Engineer: How does a nanobody grip an exposed strand edge, whose backbone needs hydrogen-bond partners while the side chains around it are mostly greasy? The target is the epsilon subunit of Brachyspira F0F1 ATP synthase.

Target sequence: MDHVEIPSHDGYVSIHLDHCPYIVRIGYGELKIYNEDNKLINMYVEDGIAEVTNNVIGILVETALYPKDIDAAILKDEINKLSSQMVINPEEARRNNEKIAKLNKQIEISSK

Starting nanobody: EVQLVESGGGLVQAGGSLRLSCVASGIKVRDYMLAWYRQPPGNERDWVATIYEGLLLYADSVKGRFTVSRDNAKNTLYLQMNSLEPEDTATYYCWDYQNNIWGQGTLVTVSS

Predicted starting complex, target first:
Amino acid sequence: MDHVEIPSHDGYVSIHLDHCPYIVRIGYGELKIYNEDNKLINMYVEDGIAEVTNNVIGILVETALYPKDIDAAILKDEINKLSSQMVINPEEARRNNEKIAKLNKQIEISSK
Amino acid sequence: EVQLVESGGGLVQAGGSLRLSCVASGIKVRDYMLAWYRQPPGNERDWVATIYEGLLLYADSVKGRFTVSRDNAKNTLYLQMNSLEPEDTATYYCWDYQNNIWGQGTLVTVSS
Repeated sequence: MDHVEIPSHDGYVSIHLDHCPYIVRIGYGELKIYNEDNKLINMYVEDGIAEVTNNVIGILVETALYPKDIDAAILKDEINKLSSQMVINPEEARRNNEKIAKLNKQIEISSK
Repeated sequence: EVQLVESGGGLVQAGGSLRLSCVASGIKVRDYMLAWYRQPPGNERDWVATIYEGLLLYADSVKGRFTVSRDNAKNTLYLQMNSLEPEDTATYYCWDYQNNIWGQGTLVTVSS
């Protein structure tokens, strides 16, 4: 394994196994894994922590989905339901927009 | 031909421990992305953990209780399950990401 790109709160973080120890908070998005042959392995992750120690990358997430586990048709239906809701509360509207963004990212990954 | 064979399942009381094994043939566990899934009775198959070289991923639901590992000499993937709860009752499967091959599963029953 060459390196991993992790979807952090502040953008993507590139991690190589020989780094000094540190911790990264995972937001949501595509976890990208590049092997020694530059082959991409990917999955969707959200809500977690990555800890890099002793040439080990330990990742704990609430959700992880491989592309094959994502049913884009179901997610598109959920997006349509959320988009059709009339939401007056600004906080609820922001939460719905974030849900839609997460679902769109999952759909994007399902086609890879 | 790639084959994965799980073993080590059984009946255990809550708070107990089990170690599951997944013996691989046709691949080297050192070089492949391997995962544990579980299927609770009457439910869909859920992701549990993934190992790929120095990368370890865990579902939040097994945080600190489960450890995935491998023995390259025995070509075997392990899942150490501690502090077991009735909610952990399921058939546990190992999965090869690259070849999309599943094992037959091993049943774990956790009694209260």

Analyst: The binder's CDR2 pairs with that strand, while framework and CDR3 aromatics surround target Tyr66. Numbering is sequential along each chain. Every structure and binding effect here is computed, not measured.

Engineer: With this binder as the template, meaning the best design so far, what does L57F do in CDR2?

Analyst: Predicted binding is much weaker. Binder Leu57 rests against target Met43 and Ile59, but with phenylalanine no reliable complex emerges. The rigid ring may fit poorly there.

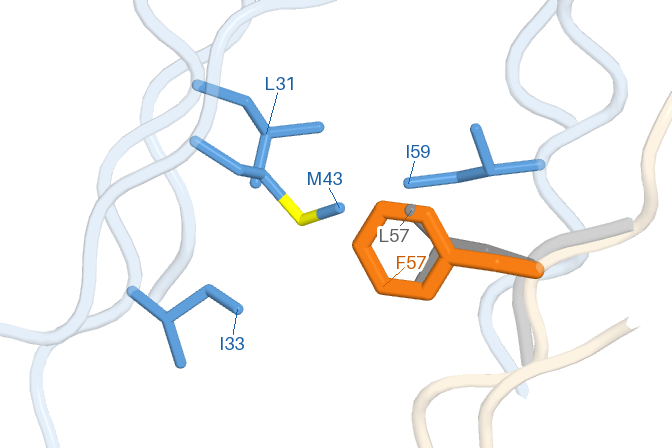
L57F near target Leu31, Ile33, Met43 and Ile59, with the old side chain gray, the new orange and the target blue. The close-ups each come from a single predicted structure, whose polar contacts are dashed; the text follows the consensus of the predictions, so the two can differ.

Engineer: And L56K, next door?

Analyst: It falls far behind in the prediction. Binder Leu56 touches target Val56 and pairs its backbone with target Ile57 and Ile59. Lysine leaves the pose uncertain, perhaps because its charge suits this nonpolar edge poorly.

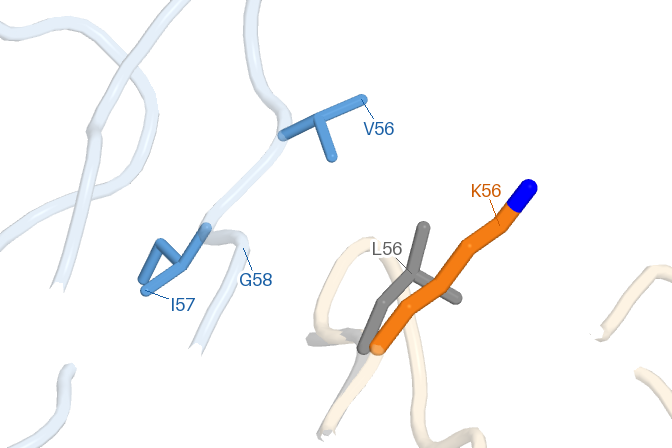
L56K overlaid on the template's pose, beside target Val56, Ile57 and Gly58.

Engineer: What about L56V?

Analyst: Predicted binding is about the same, so the template stays. Valine gives up the contact with target Val56 but keeps the backbone bonds, suggesting that strand pairing matters more here.

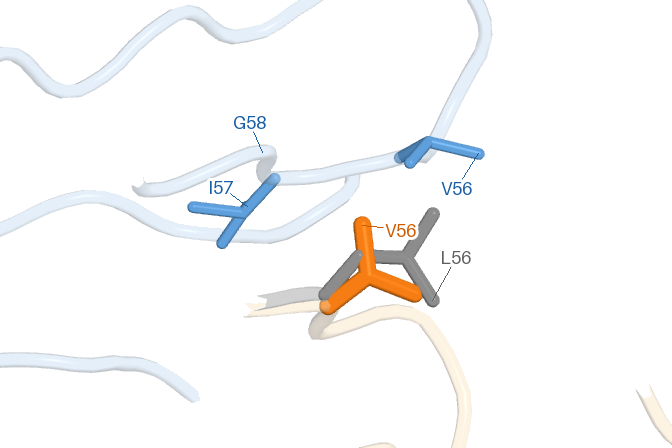
L56V beside target Val56, Ile57 and Gly58.

Engineer: How does L57Y fare?

Analyst: It is expected to reduce affinity sharply. As with phenylalanine, no dependable pose replaces leucine's packing on target Met43 and Ile59, so adding a hydroxyl does not rescue the ring.

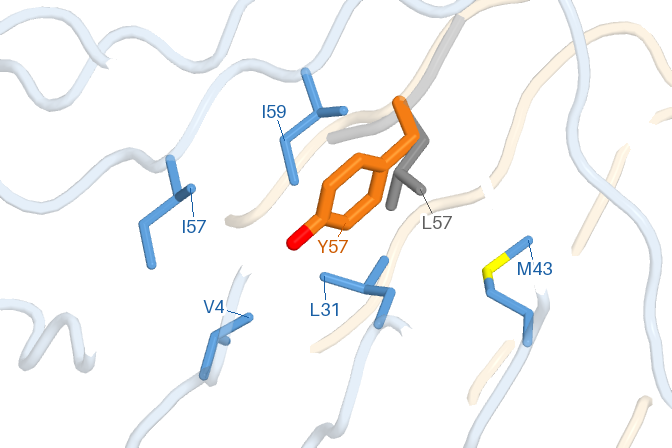
L57Y overlaid on the template's pose, near target Leu31, Met43 and Ile59.

Engineer: What happens with Y97G in CDR3?

Analyst: That design comes out behind in the prediction. Binder Tyr97 lies against target Ile41 and Tyr66, whereas glycine makes no lasting contact, presumably leaving that hydrophobic surface less covered.

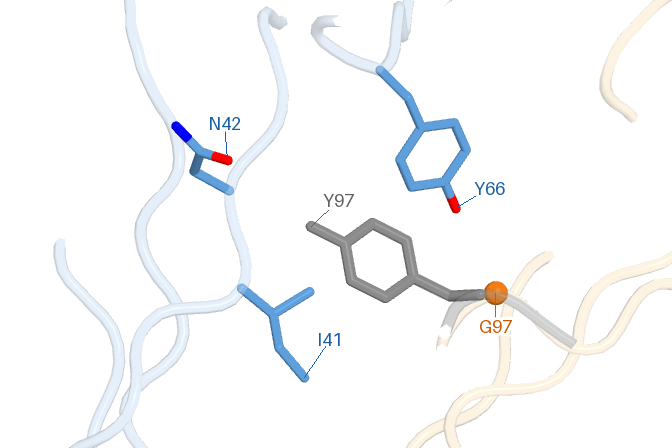
Y97G near target Ile41, Asn42 and Tyr66.

Engineer: Back in CDR2, what about L55V?

Analyst: Predicted binding is weaker. Binder Leu55 reaches target Met1, Val4, Ile33, Ile57 and Ile59. Valine misses Val4 and Ile57, so it seems too short. Binder Tyr97 gains contact with target Lys68, but binder Tyr37 loses its hydrogen bond to target Asp69, and binder Tyr52 leaves target Met1.

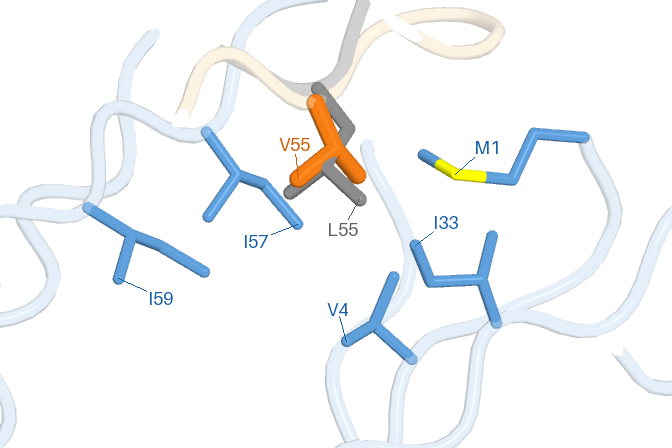
L55V among target Met1, Val4, Ile33, Ile57 and Ile59.

Engineer: And L57G?

Analyst: A large drop in affinity is expected, and the pose is unresolved. Glycine offers target Met43 and Ile59 no side chain and may loosen the strand. Neither a ring nor an empty space appears to suit this position.

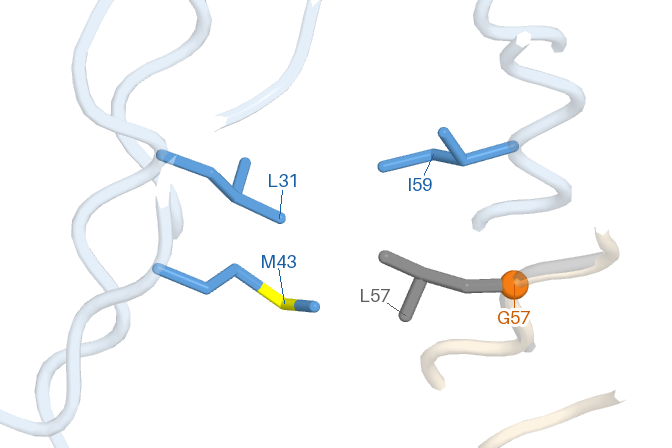
L57G overlaid on the template's pose, near target Leu31, Met43 and Ile59.

Engineer: What does G54D+L55N do?

Analyst: The pair lands far behind in the prediction, without a credible pose. In the template, binder Gly54 bonds to the backbone of target Ile57, and binder Leu55 fills a hydrophobic cluster. Polar groups may be costly here, but this design cannot separate the changes.

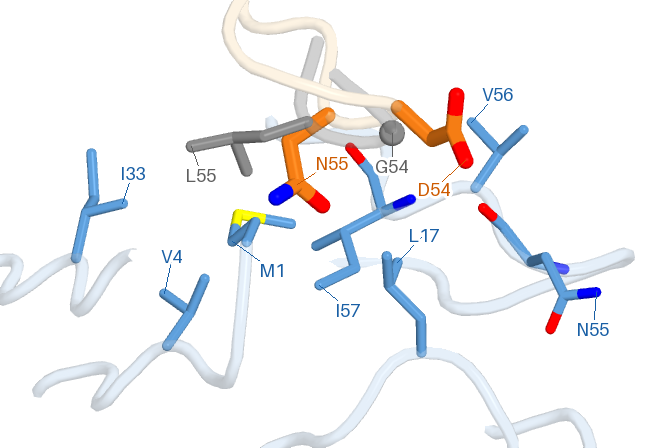
G54D+L55N overlaid on the template's pose, near target Met1, Leu17, Ile33 and Ile57.

Engineer: How about G54N+L57I?

Analyst: This is expected to enhance affinity, and it becomes the template. Binder Asn54 keeps the backbone bond to target Ile57, adding contact with target Leu17 and a hydrogen bond to the backbone of target Asn55. Binder Ile57 preserves leucine's contacts. The added ones suggest asparagine helps, though neither change is isolated.

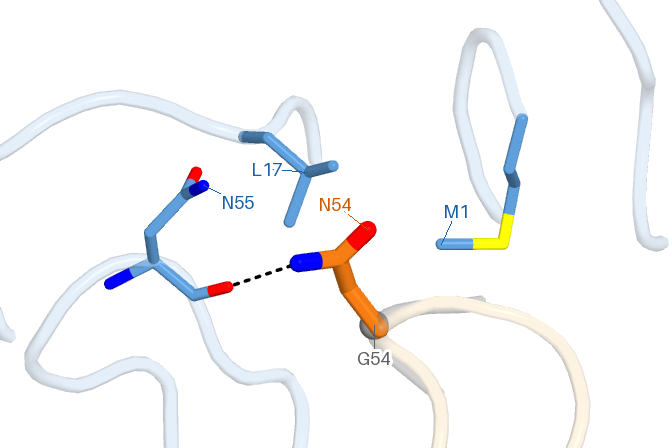
G54N beside target Met1, Leu17 and Asn55.

Engineer: On that template, what of E53H+L55W?

Analyst: Predicted binding is far weaker, with no trustworthy placement. Binder Glu53 normally touches target Met1 and bonds to its backbone. Histidine may disturb that, or tryptophan may overfill the cluster around binder Leu55.

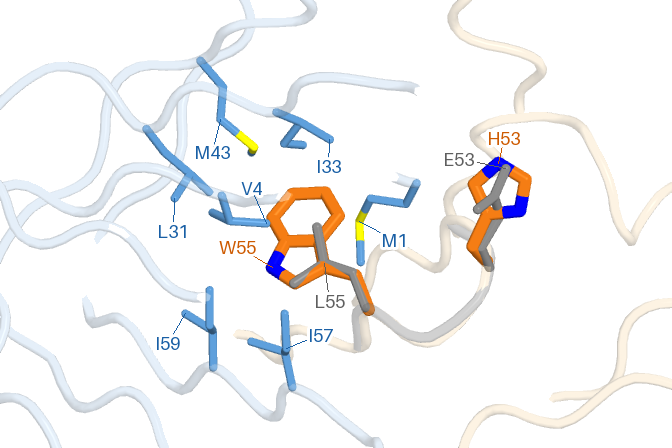
E53H+L55W overlaid on the template's pose, near target Met1, Ile33, Ile57 and Ile59.

Engineer: Farther along the strand, Y58L?

Analyst: It comes out ahead in the prediction and is carried forward. Leucine retains tyrosine's backbone bonds to target Ile59 and Val61 and adds packing against target Leu60, plausibly a better aliphatic match. Binder Tyr37 also gains a hydrogen bond to target Lys68.

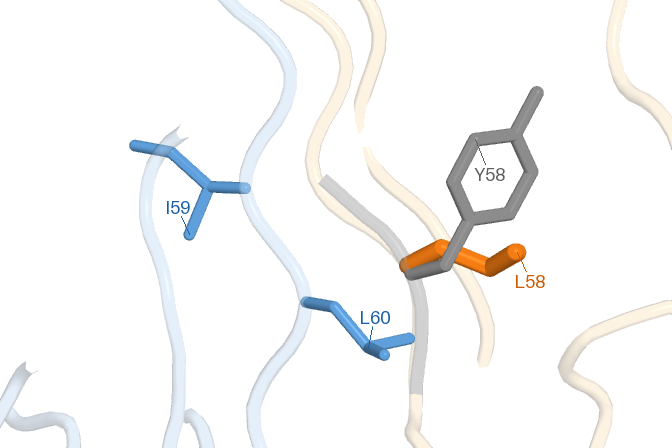
Y58L beside target Ile59 and Leu60.

Engineer: What does N54H+W95L give?

Analyst: The combination is expected to reduce affinity. Histidine keeps asparagine's contacts, but in CDR3, binder Trp95 leans on target Tyr66 and Lys68, while leucine only grazes Tyr66. Binder Tyr37 loses its bonds to target Lys68 and Asp69, although binder Asn100 gains one to Lys68. Losing the broad ring is the likelier cause, though it is not isolated.

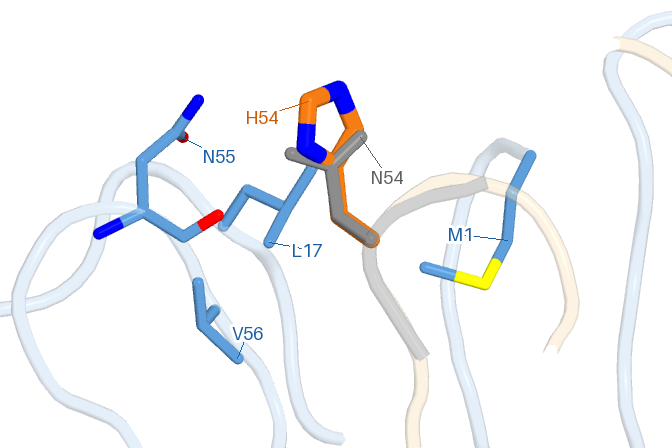
N54H beside target Met1, Leu17, Asn55 and Val56.

Engineer: And M33F+T50I, in CDR1 and CDR2?

Analyst: Predicted binding weakens greatly. Phenylalanine meets target Ile33, Ile41 and Tyr66, as methionine does. Isoleucine touches target Met43 but lacks threonine's hydrogen bond to Tyr66, and binder Tyr37 again loses its bonds to target Lys68 and Asp69. Lost polar contacts or added bulk could be responsible.

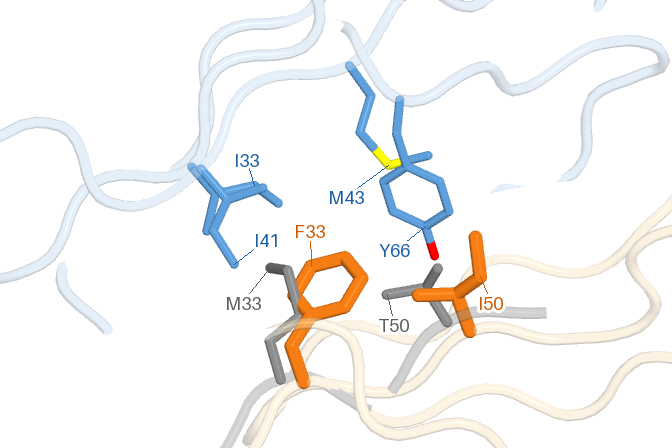
M33F+T50I among target Ile33, Ile41, Met43 and Tyr66.

Engineer: What about A35V in CDR1?

Analyst: It finishes behind the template in the prediction. Valine presses on target Tyr66, which alanine only brushes, and binder Ile57 picks up contact with target Met43. Yet binder Tyr37 loses its bond to target Lys68 and its packing on target Asp69, so the extra bulk may displace neighbours.

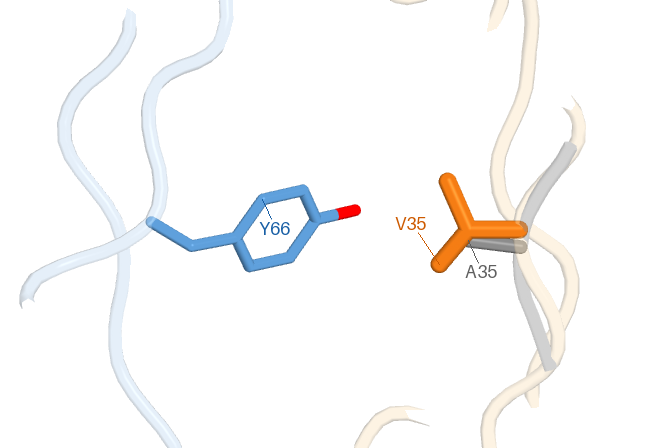
A35V beside target Tyr66.

Engineer: And A59L, at the end of CDR2?

Analyst: Predicted binding is stronger, making this the new template. Alanine skims target Leu60 and Val61, and leucine just as lightly skims target Val61 and Glu62. The contacts do not explain the gain.

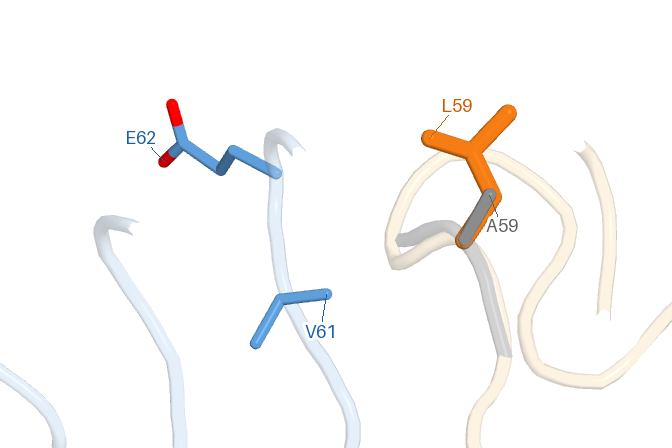
A59L near target Val61 and Glu62.

Engineer: What does L55N do alone?

Analyst: It is expected to reduce affinity severely, and no convincing pose forms. Asparagine is near leucine's size, but its amide probably finds few partners among target Met1, Ile33, Ile57 and Ile59. This could account for the G54D+L55N result without implicating aspartate.

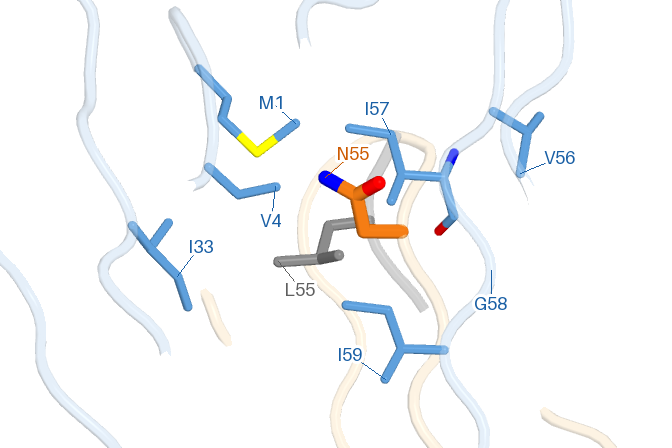
L55N overlaid on the template's pose, near target Met1, Ile33, Ile57 and Ile59.

Engineer: How does Y52H+L56I compare?

Analyst: It comes out level in the prediction, so the template stands. Binder Tyr52 touches target Met1, Ile33 and Asn35. Histidine keeps Met1, loses Ile33 and hydrogen-bonds to Asn35, while isoleucine preserves the strand pairing. Binder Glu53 also no longer sits close to the like-charged target Glu36. Gains and losses may cancel.

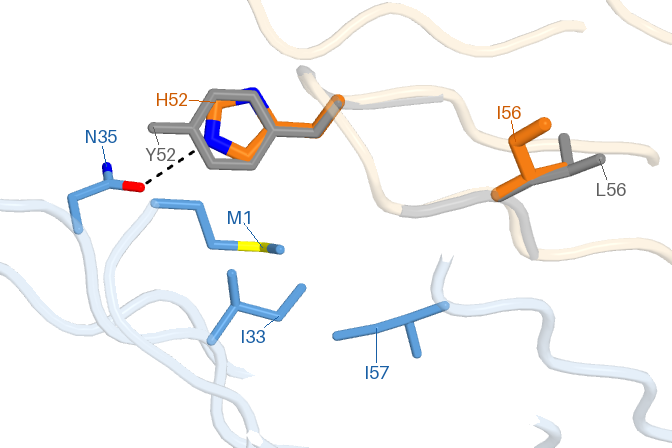
Y52H+L56I near target Met1, Ile33, Asn35 and Ile57.

Engineer: Which design is best overall?

Analyst: The one carrying G54N+L57I+Y58L+A59L, which has a confidently modelled interface and far stronger predicted binding than the start.

Final nanobody: EVQLVESGGGLVQAGGSLRLSCVASGIKVRDYMLAWYRQPPGNERDWVATIYENLLILLDSVKGRFTVSRDNAKNTLYLQMNSLEPEDTATYYCWDYQNNIWGQGTLVTVSS

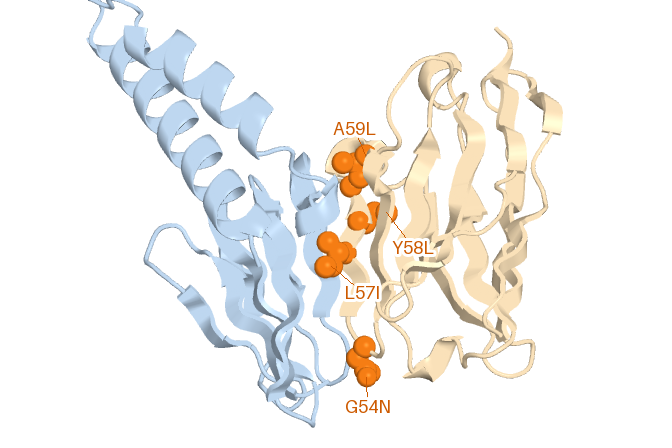
The final complex, with the target pale blue, the binder pale orange and the changed side chains as orange spheres.

Engineer: So what does this target want from a binder?

Analyst: The predictions favor a CDR2 strand that pairs with the backbone of target Ile57, Ile59 and Val61 and carries medium-sized aliphatic side chains. On the binder, that means leucine at 55 and 58, leucine or isoleucine at 57, and leucine, valine or isoleucine at 56. Asn54 adds a polar contact at the edge, and Leu59 is favored for unclear reasons.

Around target Tyr66, the predictions favor keeping binder Trp95 and Tyr97 for aromatic cover, Met33 for packing, Thr50 and Tyr37 for hydrogen bonds, and the small Ala35. They argue against rings or glycine at binder position 57, lysine at 56, a shorter or polar side chain at 55, and changes that cost binder Tyr37 its bonds to target Lys68 and Asp69.